Side-chain changes in a minibinder against a sugar-phosphate isomerase

The target is a sugar-phosphate isomerase of the RpiB/LacA/LacB family, from Clostridia.

Target sequence: MKVLFVCTGNTCRSPMAEGLFNAQAKALGKDFKAKSAGVFAPEGFSASQEAIKVLKEDYNIDISNHKSKSLTRQDVEQADLILTMSNSHKRSILMQYPEYSHKVFTIKEFVGLDGEVEDPYGMPIDVYKKTAEELNGLISKVIQKISQER

Starting binder sequence: DRLRRKLHRLLVAGYERVEKLARWLAENPNGSKRKRRRVRRALKRARKRTRRIQKAIRAYIAAQ

Here is the predicted structure of the unmutated complex.
Amino acid sequence: MKVLFVCTGNTCRSPMAEGLFNAQAKALGKDFKAKSAGVFAPEGFSASQEAIKVLKEDYNIDISNHKSKSLTRQDVEQADLILTMSNSHKRSILMQYPEYSHKVFTIKEFVGLDGEVEDPYGMPIDVYKKTAEELNGLISKVIQKISQER
Amino acid sequence: DRLRRKLHRLLVAGYERVEKLARWLAENPNGSKRKRRRVRRALKRARKRTRRIQKAIRAYIAAQ
């Protein structure tokens, strides 16, 4: 099972989601793997220092080697499930790749919730901690759901 | 798409500036207090500018 997390720049929300998903899947012995990309990425940049610090300190997850990348058709084709942080990310993907609409959701709608995961960029580290906590809880529900469907 | 390319250049420049300043602070924890304060202020300004560019990108994407 291959999951693709998508945000705008691939430096904050989606790298944190990727790290959290892979750690939870490994701890549960699931053969699930996540990657991440951005719909408008600067290419080749590290995750934000706040994201790296929060994941290392609060979750013992190392994303310091992450490099931002733009979403490609190959990424969309290879993913079994695509989870976006916002409705605008979902719309952007569906405008370019309408044939893959069946596997594209916001992360919240996928687990039966309203709303979006807000962008923490430029905010204090406490905002990144809250974002990571929210993503971690949502990812637990994602893994539960895809485990039941398999 | 001239606007897309301009927004991308601005975003990359913003990320480069932020990363350079943040790296300097991480590599110089015991540097001059005056210089460290100056770099922290520059970093705050660079992040604010990059955030404005990100808002413009969100509007561009929404208009597509």

Every structure and binding effect described here is computed, and none is an experimental measurement.

1. Q: In the starting binder, our current lead, E16 rests on target F45, and E19 grazes target F45 and S46. Is E16→L + E19→L positive, negative or null for affinity? A: Strongly negative, by prediction. The variant cannot be placed reliably on the target. Leucine might seem a natural partner for an aromatic ring, but losing both glutamates may upset this very positively charged binder.

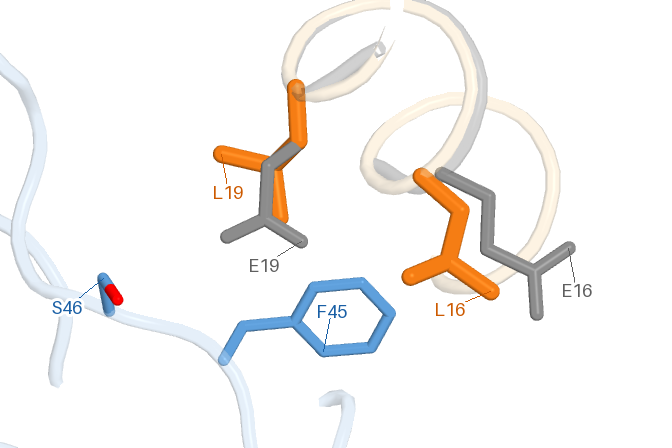
E16→L + E19→L overlaid on the lead's pose near target F45 and S46, with old side chains gray, new ones orange and target residues blue. Each close-up shows one of several predicted models, with close polar atoms joined by dashes; the text counts only contacts that most of the models share.

2. Q: Binder R47 forms a salt bridge with target E50. What does R47→K do to the strength of the complex? A: It is predicted to weaken it greatly. No dependable binding mode emerges. Lysine keeps the charge but offers fewer hydrogen-bonding options than arginine, which may matter in this particular background.

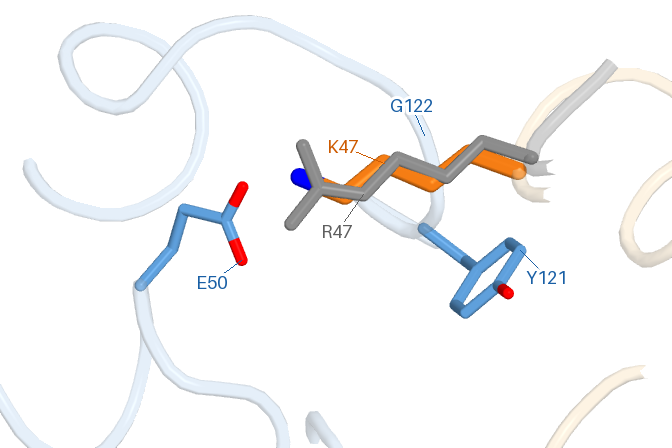
R47→K overlaid on the lead's pose, with target E50, Y121 and G122.

3. Q: Binder L11 lies against target F40 and P42, and binder E16 against target F45. Does L11→V + E16→G favour binding or disfavour it? A: Disfavours it, according to the model. The bound arrangement becomes uncertain. Both replacements are shorter and less suited to a helix, so either could be responsible.

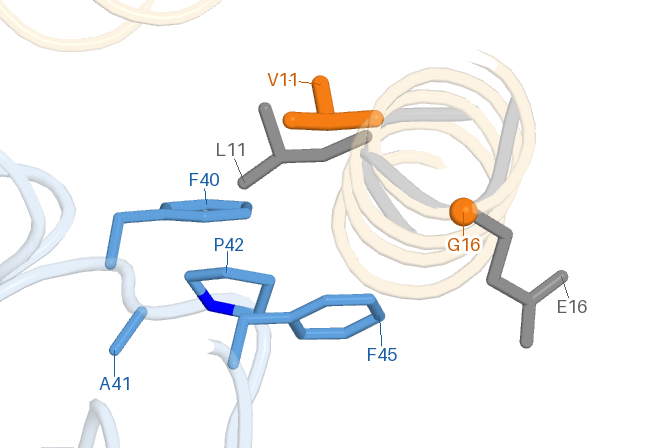
L11→V + E16→G overlaid on the lead's pose, with target F40, P42 and F45.

4. Q: Binder I61, on the second helix, contacts target F40. Relative to the current lead, is the I61→V variant a tighter or a looser binder? A: Looser, as computed. Its placement is too doubtful to show new contacts. Valine is just one carbon smaller, which suggests that hydrophobic reach matters here.

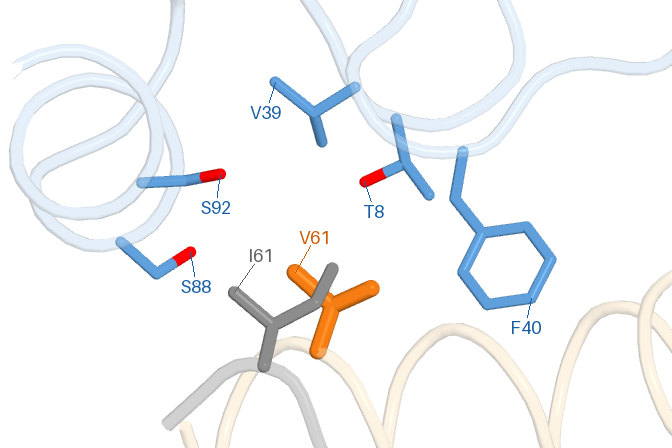
I61→V with target V39, F40, S88 and S92.

5. Q: Binder R58, on the second helix, only brushes target D119. Would the R58→D variant outcompete the current lead for the target? A: Yes, by a wide predicted margin, and it becomes the current lead. D58 hydrogen-bonds to target T8, although it sits near the like charge of target D119. Binder R51 gains a hydrogen bond to the backbone of target D119 and packing against target G122, while binder Q54 also bonds to target D119. On the first helix, H8 loses its bond to the backbone of target A41, L11 leaves target F40, and V12 leaves target F45. The short aspartate plausibly lets the second helix settle against the target's loops, outweighing those losses.

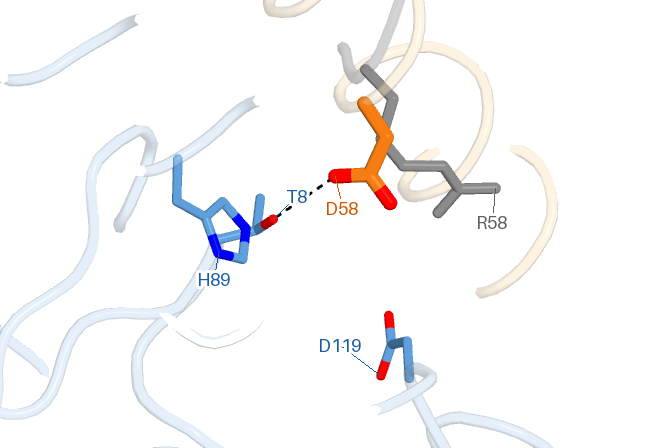
R58→D with target T8, H89 and D119.

6. Q: Binder A22 has no steady partner, and binder R47 still pairs with target E50. Is A22→E + R47→K positive, negative or null for affinity? A: Positive, the prediction says, and both mutations are carried forward. E22 reaches target Q49, despite the nearby negative charge of target E50, and K47 keeps the salt bridge. Binder H8 and V12 recover their lost contacts, while binder Q54 slips off target Y121. The added reach at position 22 may help, but it is not tested alone. Notice that R47→K, so costly in variant 2, is acceptable in this new company.

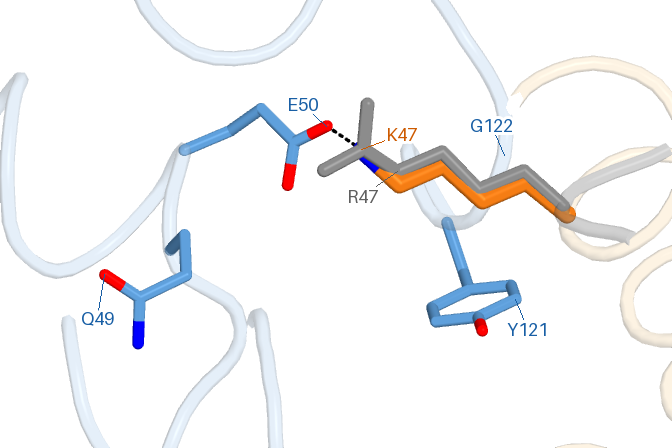
R47→K with target Q49, E50, Y121 and G122.

7. Q: Binder E22 touches target Q49 close to target E50, and binder Q54 skims target T8, G9, D119 and Y121. What does E22→N + Q54→L do to the strength of the complex? A: It strengthens the modelled complex, and this variant becomes the current lead. N22 still meets target Q49, and L54 packs against target Y121. Binder E19 gains a hydrogen bond to the backbone of target S46, while binder H8 and V12 again let go of target A41 and F45. Relief of charge repulsion and a nonpolar partner for the tyrosine ring are both plausible causes.

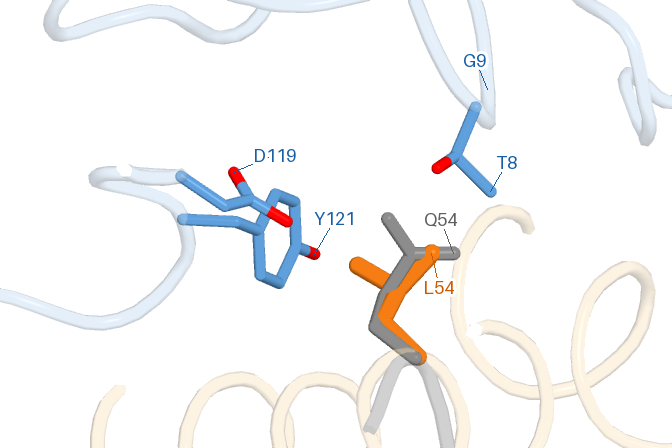
Q54→L with target T8, G9, D119 and Y121.

8. Q: Binder E19 lies on target F45 and bonds to the backbone of target S46, while binder I57 leans on target F40. Does E19→Y + I57→G favour binding or disfavour it? A: It is expected to disfavour it heavily. No trustworthy pose is found. Glycine removes a hydrophobic side chain and tends to loosen a helix, though the bulky tyrosine may share the blame.

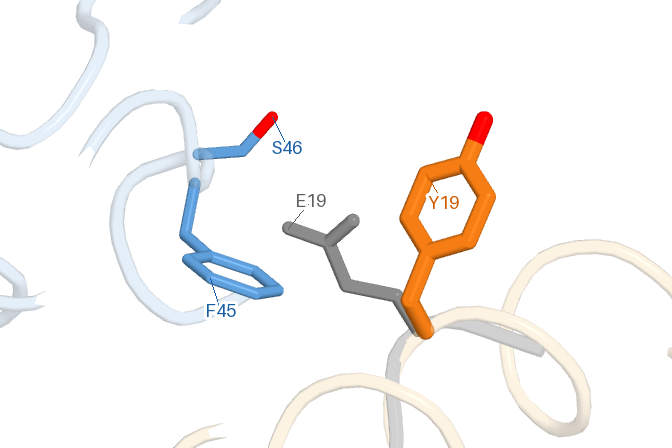
E19→Y overlaid on the lead's pose, with target F45 and S46.

9. Q: Binder Y15 hydrogen-bonds to target T11 and nestles among target T11, P42, F45 and Y121. Is the Y15→H variant a tighter or a looser binder than the current lead? A: Far looser, by prediction. This single mutation leaves the binder without a well-defined position. The smaller, more polar histidine probably cannot both fill the site and reach the threonine.

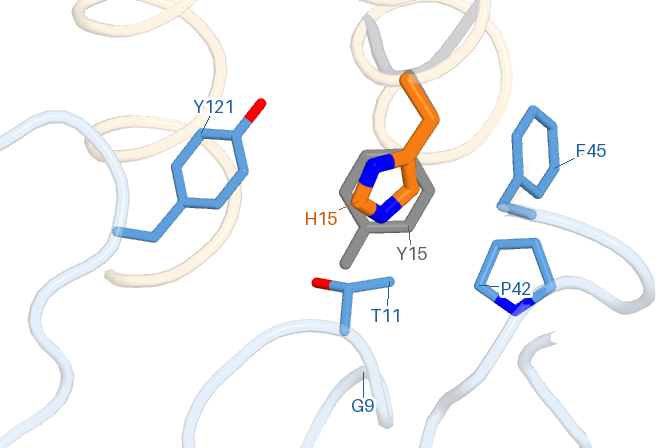
Y15→H overlaid on the lead's pose, with target T11, P42, F45 and Y121.

10. Q: Binder E16 sits against target F45. Would the E16→Y variant outcompete the current lead? A: Plausibly not; they are predicted to be evenly matched, so E16 stays. Y16 touches the same phenylalanine and finds no further partner. An aromatic ring apparently adds little to what the glutamate's carbon chain already supplies.

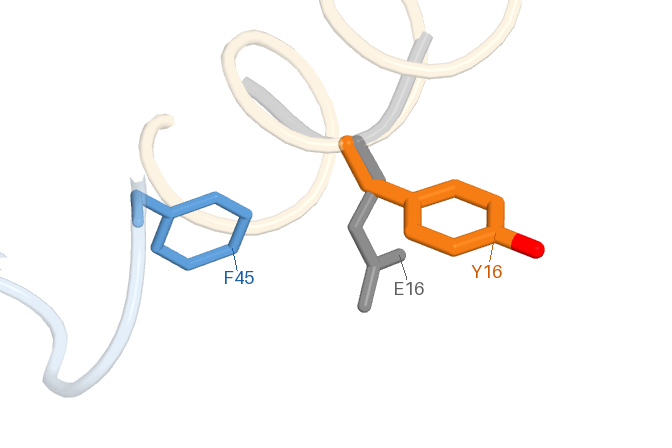
E16→Y with target F45.

11. Q: Binder V12 contacts target P42. Is V12→A positive, negative or null for affinity? A: Most likely null, as computed, and V12 is kept. A12 touches target P42 and F45, and binder H8 also meets target P42. A closer approach may make up for the lost bulk.

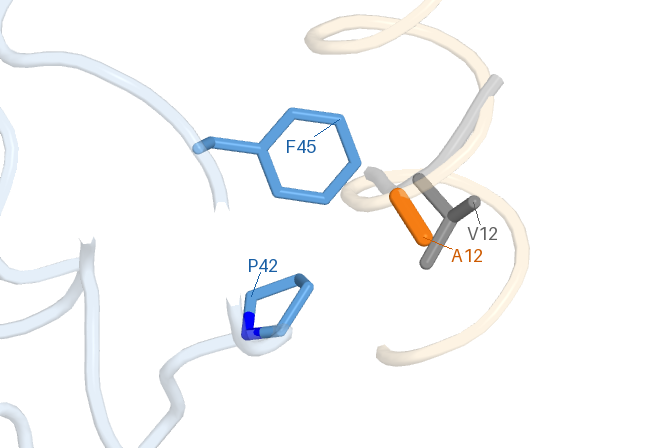
V12→A with target P42 and F45.

12. Q: Binder E19 engages target F45 and the backbone of target S46, and binder I57 engages target F40. What does E19→Q + I57→L do to the strength of the complex? A: Weakens it, in the model. Q19 stays on target F45 but loses the backbone bond, and L57 touches target T8 and F40. Binder Q64 picks up target M95, yet binder L7 and H8 both come off target F40. Leucine's different branching may disturb the cluster around that ring, although the two mutations cannot be separated.

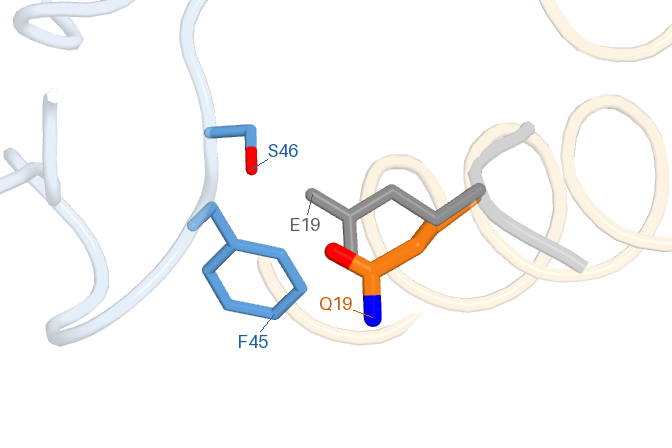
E19→Q with target F45 and S46.

13. Q: Binder E19 still has its contact with target F45 and its bond to target S46. Does E19→R favour binding or disfavour it? A: Neither, the prediction suggests, so the current lead stands. R19 keeps the contact with target F45 and gives up the hydrogen bond. Neither that bond nor the negative charge seems essential, which turns suspicion in variant 12 toward I57→L.

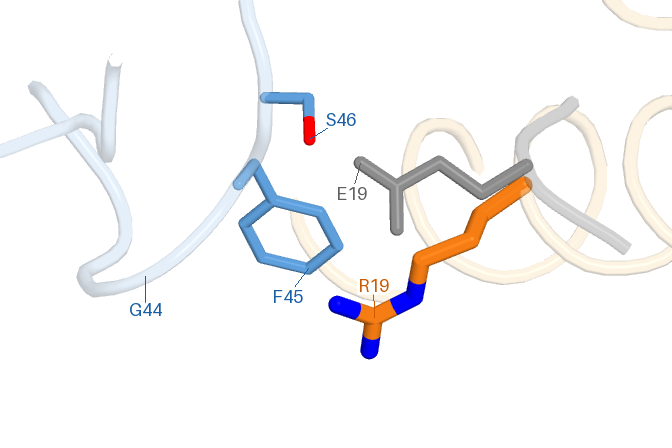
E19→R with target G44, F45 and S46.

14. Q: Binder R51 bonds to the backbone of target D119 and Y121 and stretches along target Y121, G122 and M123. Binder A62 only just reaches target S88 and R91. Is the R51→Q + A62→E variant tighter or looser than the current lead? A: Neither; predicted affinity is about the same, and the pair is not adopted. Q51 retains the contacts with target Y121 and G122 but loses the others. E62 gains a hydrogen bond to target S88 and a salt bridge with target R91. A loss at one position may cancel a gain at the other.

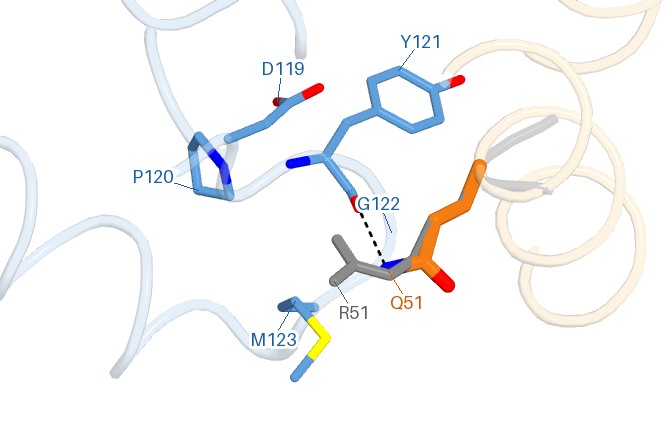
R51→Q with target D119, Y121, G122 and M123.

15. Q: Binder L7 rests on target F40, and binder L54 on target Y121. Would the L7→I + L54→A variant outcompete the current lead? A: No, it is predicted to lose badly. I7 has no steady contact, and A54 merely grazes target D119. Binder L11 leaves target P42, binder E19 loses its bond to target S46, and binder R51 leaves target G122, though binder Q64 gains target M95. Withdrawing from two aromatic rings at once probably unsettles both helices.

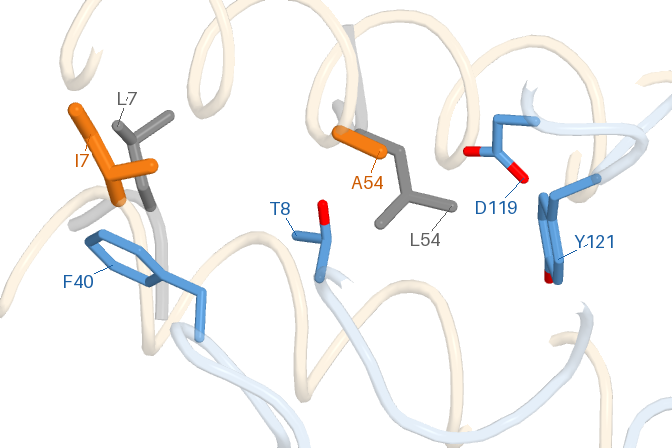
L7→I + L54→A with target T8, F40, D119 and Y121.

16. Q: Binder Y15 sits among target T11, P42, F45 and Y121, and binder A62 skims target S88 and R91. Is Y15→N + A62→L positive, negative or null for affinity? A: Negative, as modelled. N15 touches only target F45, with no hydrogen bond to target T11, while L62 settles against target S88. That new contact seems too little to repay the loss of the tyrosine.

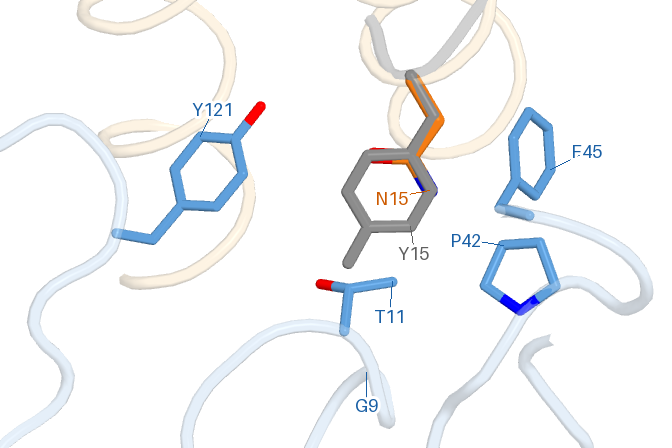
Y15→N with target T11, P42, F45 and Y121.

17. Q: Binder Y15 bonds to target T11 within that same site, and binder E19, a turn away, meets target F45 and S46. What does Y15→N + E19→S do to the strength of the complex? A: It is computed to weaken it severely. No convincing bound arrangement remains. Both original side chains cover target F45, so shortening them together may strip too much from this patch.

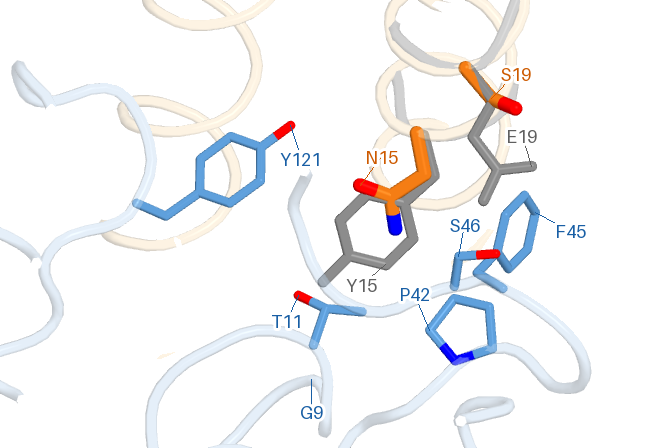
Y15→N + E19→S overlaid on the lead's pose, with target T11, F45, S46 and Y121.

18. Q: Binder E16 touches target F45, and binder I61 now lies against target S88. Does E16→K + I61→L favour binding or disfavour it? A: Neither, it seems from the prediction, and the current lead is retained. K16 stays on target F45, L61 lightly touches target V39, F40, S88 and S92, and binder Q64 reaches target M95. Lysine's carbon chain probably stands in for glutamate's, while leucine preserves the bulk of isoleucine.

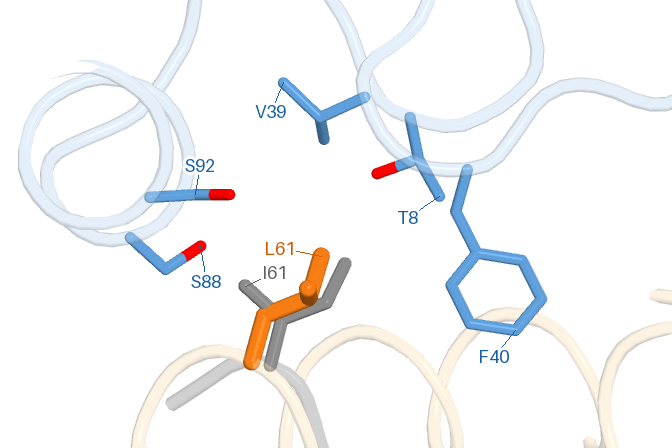
I61→L with target V39, F40, S88 and S92.

The best design overall is variant 7, which is predicted to bind far better than the start and differs from it by A22→N + R47→K + Q54→L + R58→D.

Final binder sequence: DRLRRKLHRLLVAGYERVEKLNRWLAENPNGSKRKRRRVRRALKRAKKRTRRILKAIDAYIAAQ

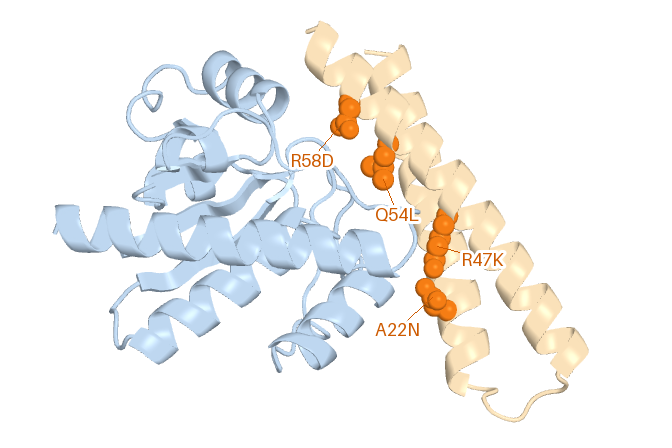
The whole final complex, with the target pale blue, the binder pale orange and the side chains that differ from the start as orange spheres.

What, then, does this target want from a binder? On the first helix, the predictions favour tyrosine at position 15, with its ring among target P42, F45 and Y121 and a hydrogen bond to target T11. They also favour keeping target F40 surrounded, here by binder R4, L7, H8, I57 and Y60, and target P42 covered, here by binder L11 and V12.

On the second helix, the clearest preference is for aspartate over arginine at position 58, within reach of target T8. The favoured design also has leucine at 54 against target Y121, a hydrogen-bond donor at 51 for the backbone of that loop, and a hydrophobic side chain larger than valine at 61. Near target E50 it places a neutral asparagine at 22 and a positive charge at 47, where the acceptability of lysine depends on the rest of the sequence.

Binder positions 12, 16 and 19 are more forgiving: alanine serves at 12, and long side chains of either charge can lie on target F45 from 16 or 19. The predictions argue against smaller residues at 15 and paired leucines at 16 and 19. On the evidence of double mutations only, they also argue against glycine in the contacting helices and against shrinking or reshaping the hydrophobic side chains at 7, 11, 54 and 57.